# Reshaping a minibinder for Mitotic-spindle organizing protein 1

An arginine marks one end of the binding site on Mitotic-spindle organizing protein 1, a lone positive charge on a helical surface rich in leucine. Facing it is a three-helix minibinder of 93 residues.

Target: MSSREDRLSSAQQTLDTLFDLSQLLNTGLDRETLATCVELIERGTNPEALAAVVQEMRKEKAGLARES

Starting binder: NPEKQNLIDQLRDIIRINKALGYLLAAFIDMEKDPKEKERKKRIHEKVMGLILNRAEALIAKANAIPDEEFAGVEEELKELIQEILGAVDEVN

This is the structural model for those sequences.
């Protein structure tokens, strides 16, 4: 197995672990969003600003579901 | 030794990804308004992050201490330790 394949598998397992933690913390984040957030933070996005944006997106989604 | 470096790089990925998401999750916890729930979340978050990061850093140090010619003899044991690190969330439930 190539070193690149090992690194990709390890990164996926790490995201799975953190997704489980995210669920324990009741964040409501899906796995795709967590993975995107990691990429953004590694590229220099401020984690506090990112959390605020994600929180606002969750409010909009919850508001739409309630109106149905 | 490319096998040793591959294992160390996997551990560095674990540390990097956990630090990035750890900051994000800490920000979500800071937004929690219920003091009892906020403290529960802080405790869980700190324990899991501590387990993952401390064990990953210790395993890097262990791998670096093993001579290249001896690494193949212990590689599977080290991979098992990586899996234990990735299972840290299960230890706090």
């Amino acid at each position: 197995m190539s070193s690149r394949e090992d690194r990709l598998s390890s990164a996926q397992q790490t995201l799975d672990t953190l997704f489980d933690l995210s669920q324990l913390l009741n964040t409501g984040l899906d796995r795709e969003t967590l993975a995107t957030c990691v990429e953004l933070i590694e590229r220099g996005t401020n984690p506090e600003a990112l959390a605020a944006v994600v929180q606002e997106m969750r409010k909009e989604k919850a508001g739409l579901a309630r109106e149905s | 030794n490319p096998e040793k470096q591959n294992l160390i790089d996997q551990l560095r990925d674990i540390i990097r990804i956990n630090k990035a998401l750890g900051y994000l999750l800490a920000a979500f916890i800071d937004m929690e308004k219920d003091p009892k729930e906020k403290e529960r979340k802080k405790r869980i978050h700190e324990k899991v992050m501590g387990l993952i990061l401390n064990r990953a850093e210790a395993l890097i140090a262990k791998a670096n201490a093993i001579p290249d010619e001896e690494f193949a003899g212990v590689e599977e044991e080290l991979k098992e330790l990586i899996q234990e690190i990735l299972g840290a969330v299960d230890e706090v439930n």

All structures and binding outcomes here come from computation, not laboratory measurement. Each design alters the incumbent, the best binder so far, and is compared with it.

## D13Y and V48D

Q: The binder's D13 forms a salt bridge with target R7, and its V48 rests against target L21. Would D13Y with V48D make a stronger or a weaker candidate?

A: Far weaker, the prediction suggests, and no reliable bound arrangement emerges. Losing the charge pair or putting an acid against leucine could each be responsible. The starting binder remains the incumbent.

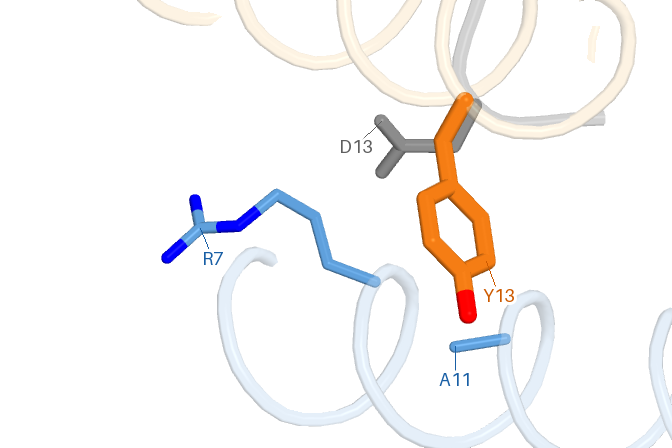
D13Y near target R7 and A11, with the old side chain gray, the new one orange and target residues blue. In every panel, a dashed line is a polar contact in that particular model; the text goes by what most predictions agree on, which may be fewer bonds.

## Y23K

Q: Binder Y23, on the first helix, lies against target P47. What does Y23K do to affinity?

A: It raises predicted affinity, and this design becomes the incumbent. Lysine still touches P47, so the ring appears unnecessary, but the contacts do not explain the gain.

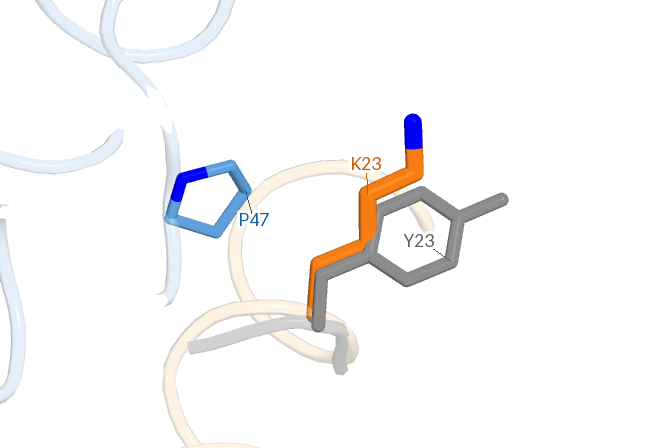
Y23K beside target P47.

## L86F

Q: On the binder's third helix, L86 touches target Q13 and T14, and its backbone hydrogen-bonds to target T17. Should L86F be avoided?

A: No, it boosts predicted binding and is carried forward. Phenylalanine keeps the same partners, and its broader face may cover this stretch of helix more fully.

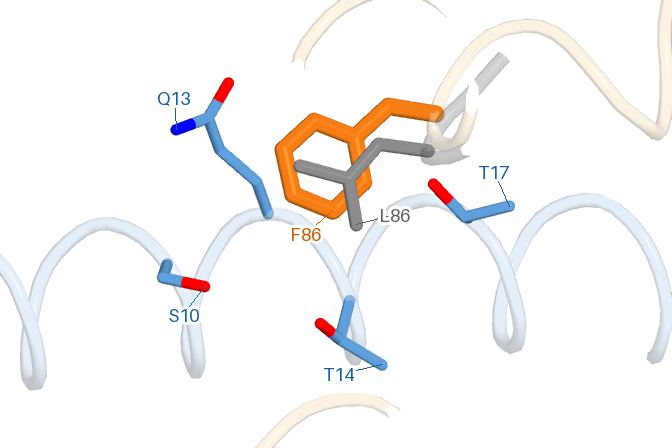
L86F with target S10, Q13, T14 and T17.

## I17W

Q: Binder I17 nestles among target A11, T14 and V38. Is I17W harmful or helpful?

A: Very harmful to modelled binding, so isoleucine stays. Tryptophan trades target A11 for L15 and L18, and binder I29 loses target L25. The large ring probably fits poorly between the target's helices and shifts the binder.

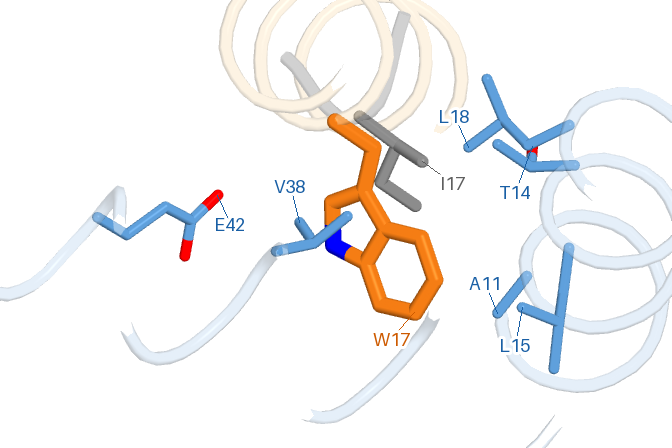
I17W among target A11, T14, L15, L18, V38 and E42.

## I44L and I82L

Q: Binder I44, on the second helix, touches target L24 and L25, while binder I82 has no consistent target partner. Are I44L and I82L together predicted to strengthen or weaken binding?

A: They are predicted to strengthen it, and both join the incumbent. Binder L44 now meets target L21 and L24, while L82 stays off the interface. Binder I14 and N18 gain contact with target T14, and binder R40 hydrogen-bonds to the backbone of target L24. The helices may settle better, though neither change can be credited alone.

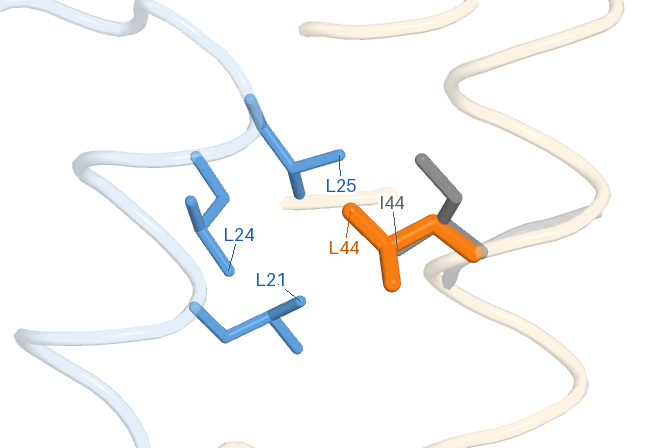
I44L near target L21, L24 and L25.

## I14Q and M31H

Q: Binder I14 leans on target T14, and binder M31 on target A51 and Q55. Would I14Q with M31H be a stronger or a weaker candidate?

A: Weaker, by the prediction, so neither is kept. Glutamine still touches T14, but binder N18 loses its hydrogen bond there. Histidine bonds to Q55 and leaves A51, while binder D30 nears the similarly charged target E48. Lost nonpolar packing at either position may be the cost.

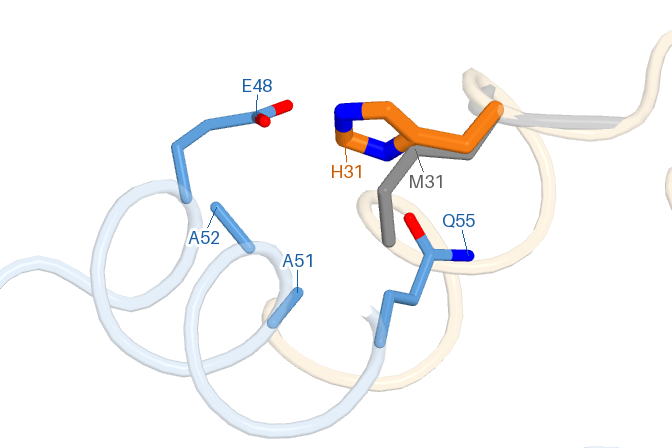
M31H with target E48, A51, A52 and Q55.

## F86T

Q: In the incumbent, binder F86 covers target S10, Q13 and T14, with a backbone hydrogen bond to target T17. What does F86T do to affinity?

A: It lowers predicted affinity, so phenylalanine stays. Threonine keeps Q13 and the backbone bond but loses S10 and T14, and binder I14 and N18 also let go of T14. Together with L86F, this suggests that the patch rewards a large nonpolar side chain.

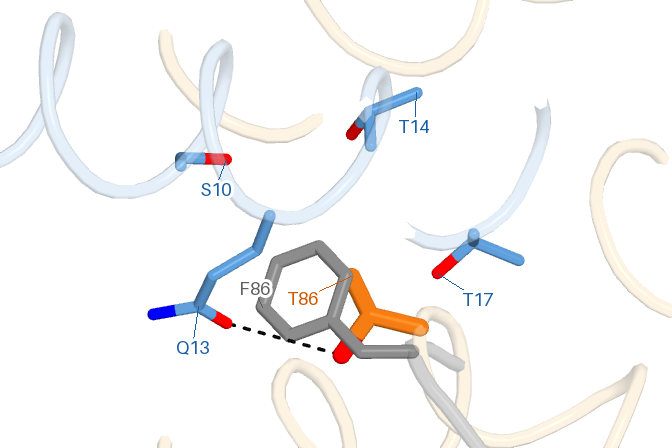
F86T facing target S10, Q13, T14 and T17.

## L25Y and F28Y

Q: Binder L25 sits against target L21, S22 and L25, and binder F28 against target T27, L29, A51 and V54. Should L25Y with F28Y be avoided?

A: Not necessarily; the pair is predicted to be neutral, and the incumbent stands. Binder Y25 adds target L34 and a hydrogen bond to the backbone of target L18. Binder Y28 bonds to target Q55, R58 and the T27 backbone but leaves L29, A51 and V54. The new polar bonds may merely offset lost packing.

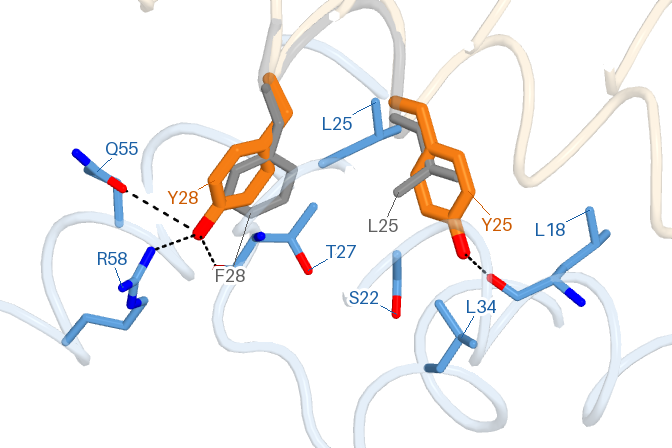
L25Y and F28Y amid target L18, S22, L25, T27, L34, Q55 and R58.

## L21G

Q: Binder L21 reaches target L18, L34 and V38. Is L21G harmful or helpful?

A: Helpful, according to the prediction, and it enters the incumbent. Glycine only grazes L18 and V38, while binder I17 loses target V38 and binder L24 loses target L50 and A51. These losses do not explain the gain, especially as glycine usually destabilizes helices. Relief of crowding is one possibility.

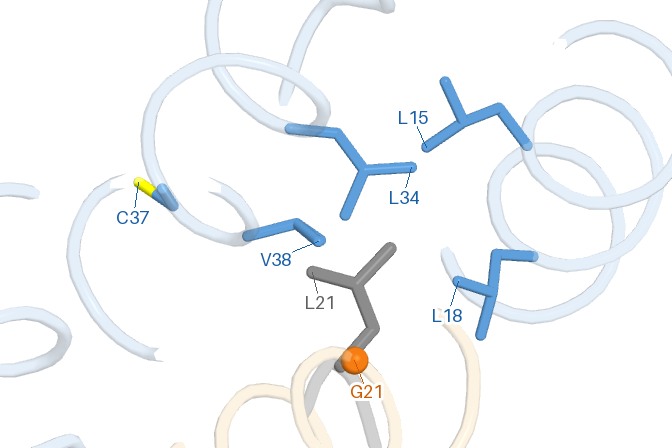
L21G opposite target L15, L18, L34, C37 and V38.

## M31L

Q: Binder M31 contacts target A51 and Q55. Is M31L predicted to strengthen or weaken binding?

A: Neither; predicted binding stays about the same, and methionine remains. Leucine keeps both partners, so a similarly sized nonpolar group seems to serve equally well.

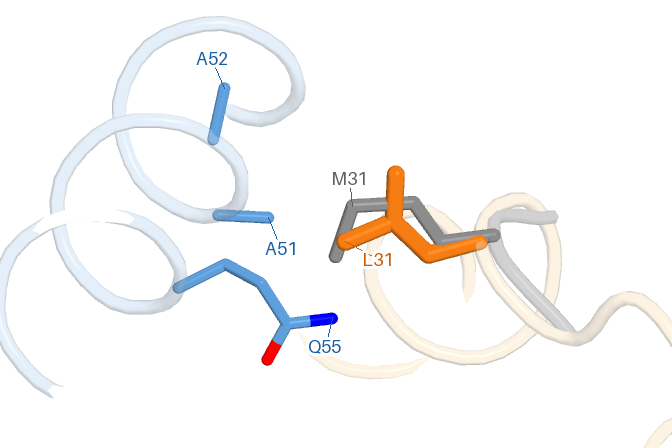
M31L beside target A51, A52 and Q55.

## K41E

Q: Binder K41 lies along target L25 and hydrogen-bonds to its backbone. Would K41E be a stronger or a weaker candidate?

A: Neither; it looks equivalent in the prediction and is not adopted. Glutamate loses the bond but still touches L25, suggesting that neither the bond nor the positive charge is essential.

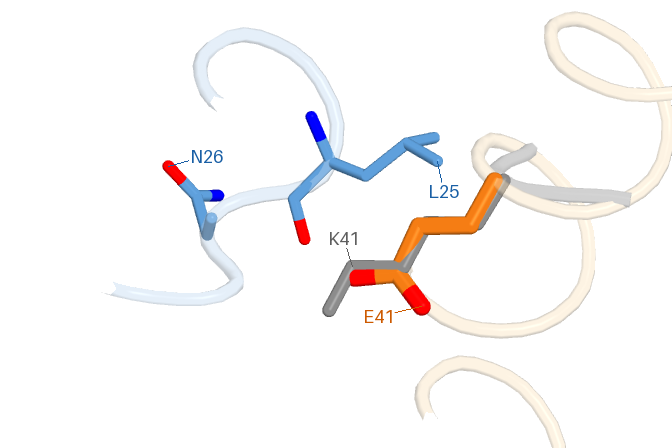
K41E near target L25 and N26.

## L25K and L44R

Q: Binder L25 meets target L21, S22 and L25, while binder L44 meets target L21 and L24. What do L25K and L44R do to affinity?

A: They lower predicted affinity sharply and are dropped. The binder's placement becomes uncertain. Both put charge against the target's leucines, where burial is probably costly, but their effects cannot be separated.

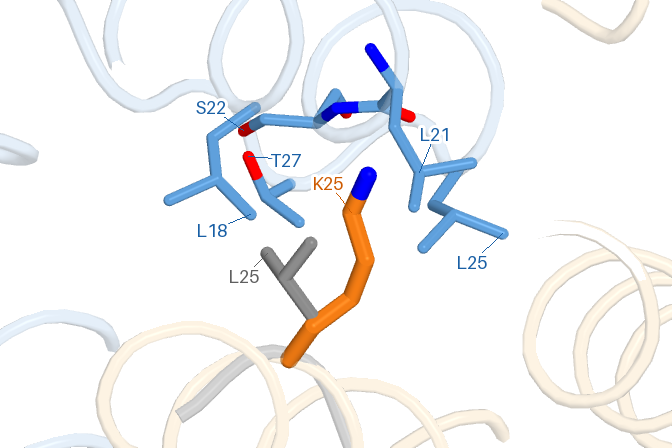
L25K, overlaid on the incumbent's pose, with target L18, L21, S22, L25 and T27.

## L24K

Q: Binder L24 presses against target C37 and I41. Should L24K be avoided?

A: Yes, predicted binding drops steeply, so leucine stays. No dependable complex is found. Lysine would likely bury its charge in a nonpolar hollow without a partner to balance it.

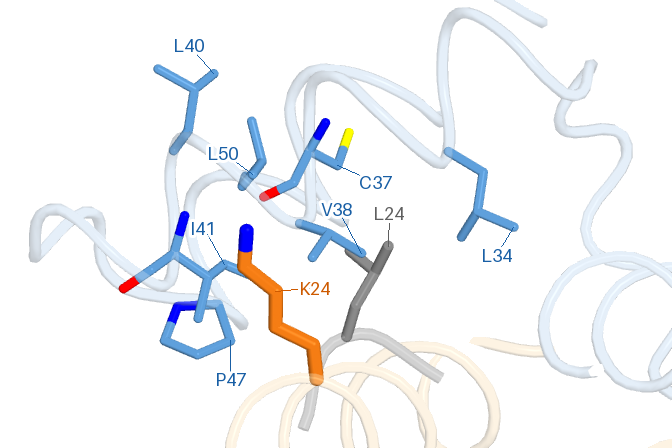
L24K, overlaid on the incumbent's pose, among target L34, C37, V38, L40, I41, P47 and L50.

## K41R

Q: Binder K41 touches target L25 and donates a hydrogen bond to its backbone. Is K41R harmful or helpful?

A: Neither, as modelled, and lysine stays. Arginine keeps both interactions and reaches target N26, while binder R40 loses its bond to the target L24 backbone. As with glutamate, the position seems tolerant.

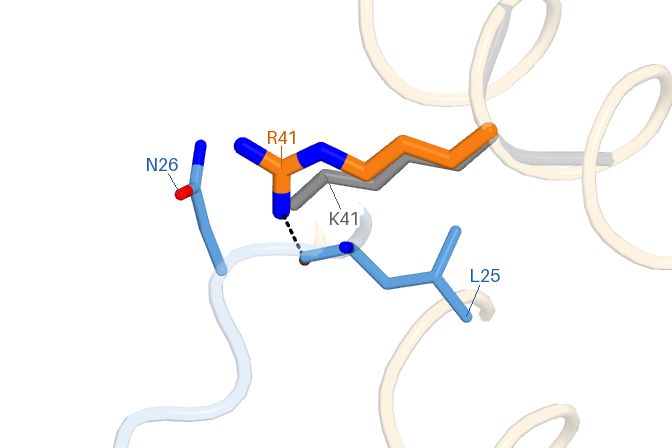
K41R alongside target L25 and N26.

## M49Q

Q: Binder M49, on the second helix, only brushes target L18 and L21. Is M49Q predicted to strengthen or weaken binding?

A: Neither; predicted binding holds level, and the incumbent is unchanged. Glutamine is just as peripheral, which may be why its polarity is tolerated. Binder I14 and N18 lose their target contacts at no evident cost.

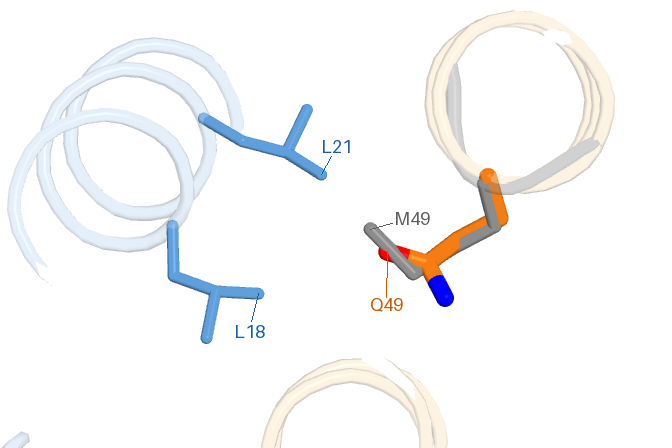
M49Q near target L18 and L21.

## A27S

Q: Binder A27 abuts target E48. Would A27S be a stronger or a weaker candidate?

A: Neither; the computed outcome is much the same, so alanine remains. Serine still touches E48, and its small hydroxyl probably fits easily beside that polar neighbor.

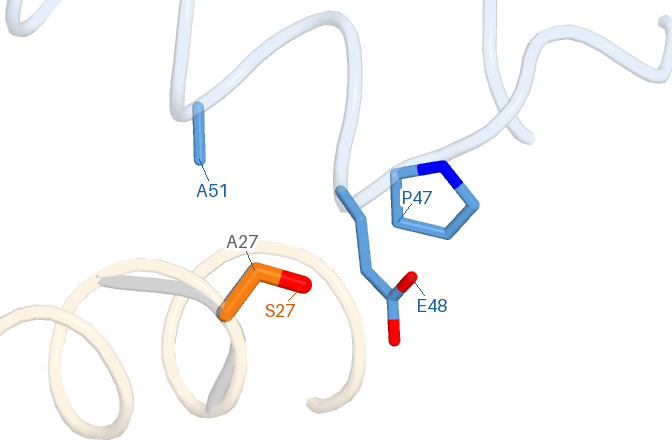
A27S with target P47, E48 and A51.

## G22P

Q: Binder G22, within the first helix, makes only glancing contact with target L18. What does G22P do to affinity?

A: It greatly lowers predicted affinity and is discarded. Proline's contact is equally faint, but binder I14 and N18 lose target T14. Since proline cannot donate a backbone hydrogen bond, it probably distorts the main binding helix.

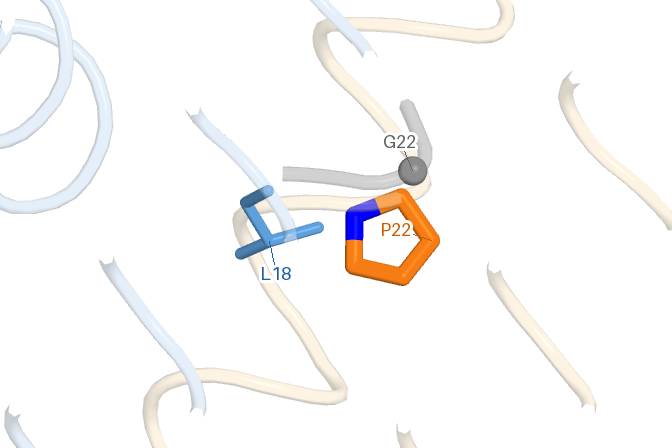
G22P beside target L18.

## V89A

Q: Binder V89, late in the third helix, rests on target T17, D20 and L21. Should V89A be avoided?

A: Not necessarily; it is predicted to be neutral, though valine stays. Alanine only skims those residues and target L24, and binder D90 approaches the like charge of target D20. Valine's packing apparently contributes little.

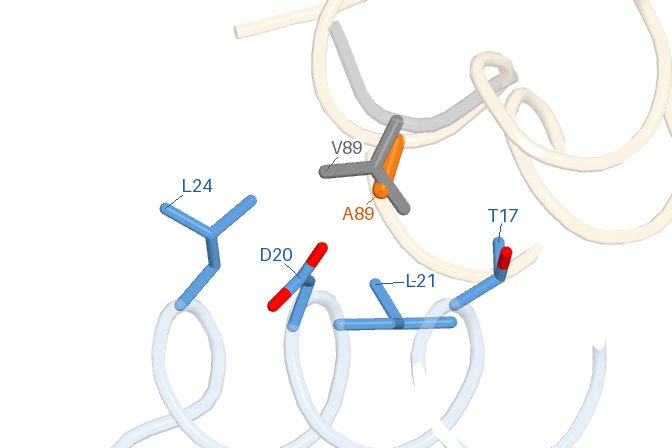
V89A opposite target T17, D20, L21 and L24.

## What the target wants

The best design combines Y23K, L86F, I44L, I82L and L21G. It is predicted to bind far better than the starting binder, with a confidently modelled interface.

Final binder: NPEKQNLIDQLRDIIRINKAGGKLLAAFIDMEKDPKEKERKKRLHEKVMGLILNRAEALIAKANAIPDEEFAGVEEELKELLQEIFGAVDEVN

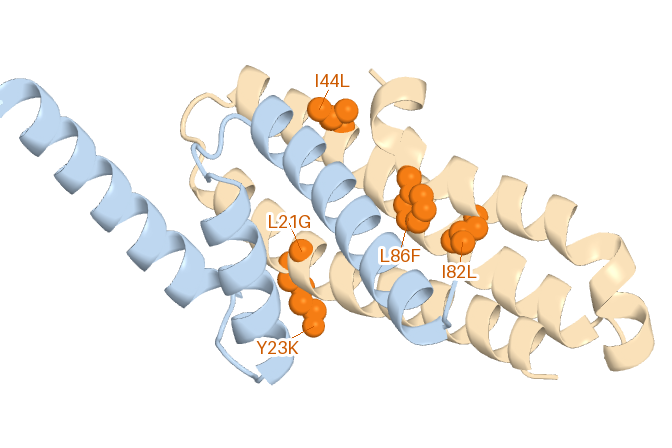
The final complex, with the target pale blue, the binder pale orange and side chains that differ from the start as orange spheres.

The predictions favor an unbroken first helix that lays nonpolar side chains along the target: binder I17 at target A11, T14 and L15, binder L24 at target C37 and I41, and binder F28 near target L29, A51 and V54. Binder L25 and L44 cover the leucines from target L21 to L25, and phenylalanine at binder position 86 suits target S10, Q13 and T14. At the rim, binder D9 and D13 pair with target R7, and binder R16 with target E42, though none is tested alone.

The predictions also prefer glycine to leucine at binder position 21 and lysine to tyrosine at 23, for reasons the contacts leave open. Binder positions 27, 41, 49 and 89 tolerate the changes tried, and 31 accepts leucine. They weigh against tryptophan at 17, proline at 22, lysine at 24 and threonine at 86. Paired changes also caution against making both 14 and 31 polar, and against placing charges on the target's leucine patch from binder positions 25, 44 or 48.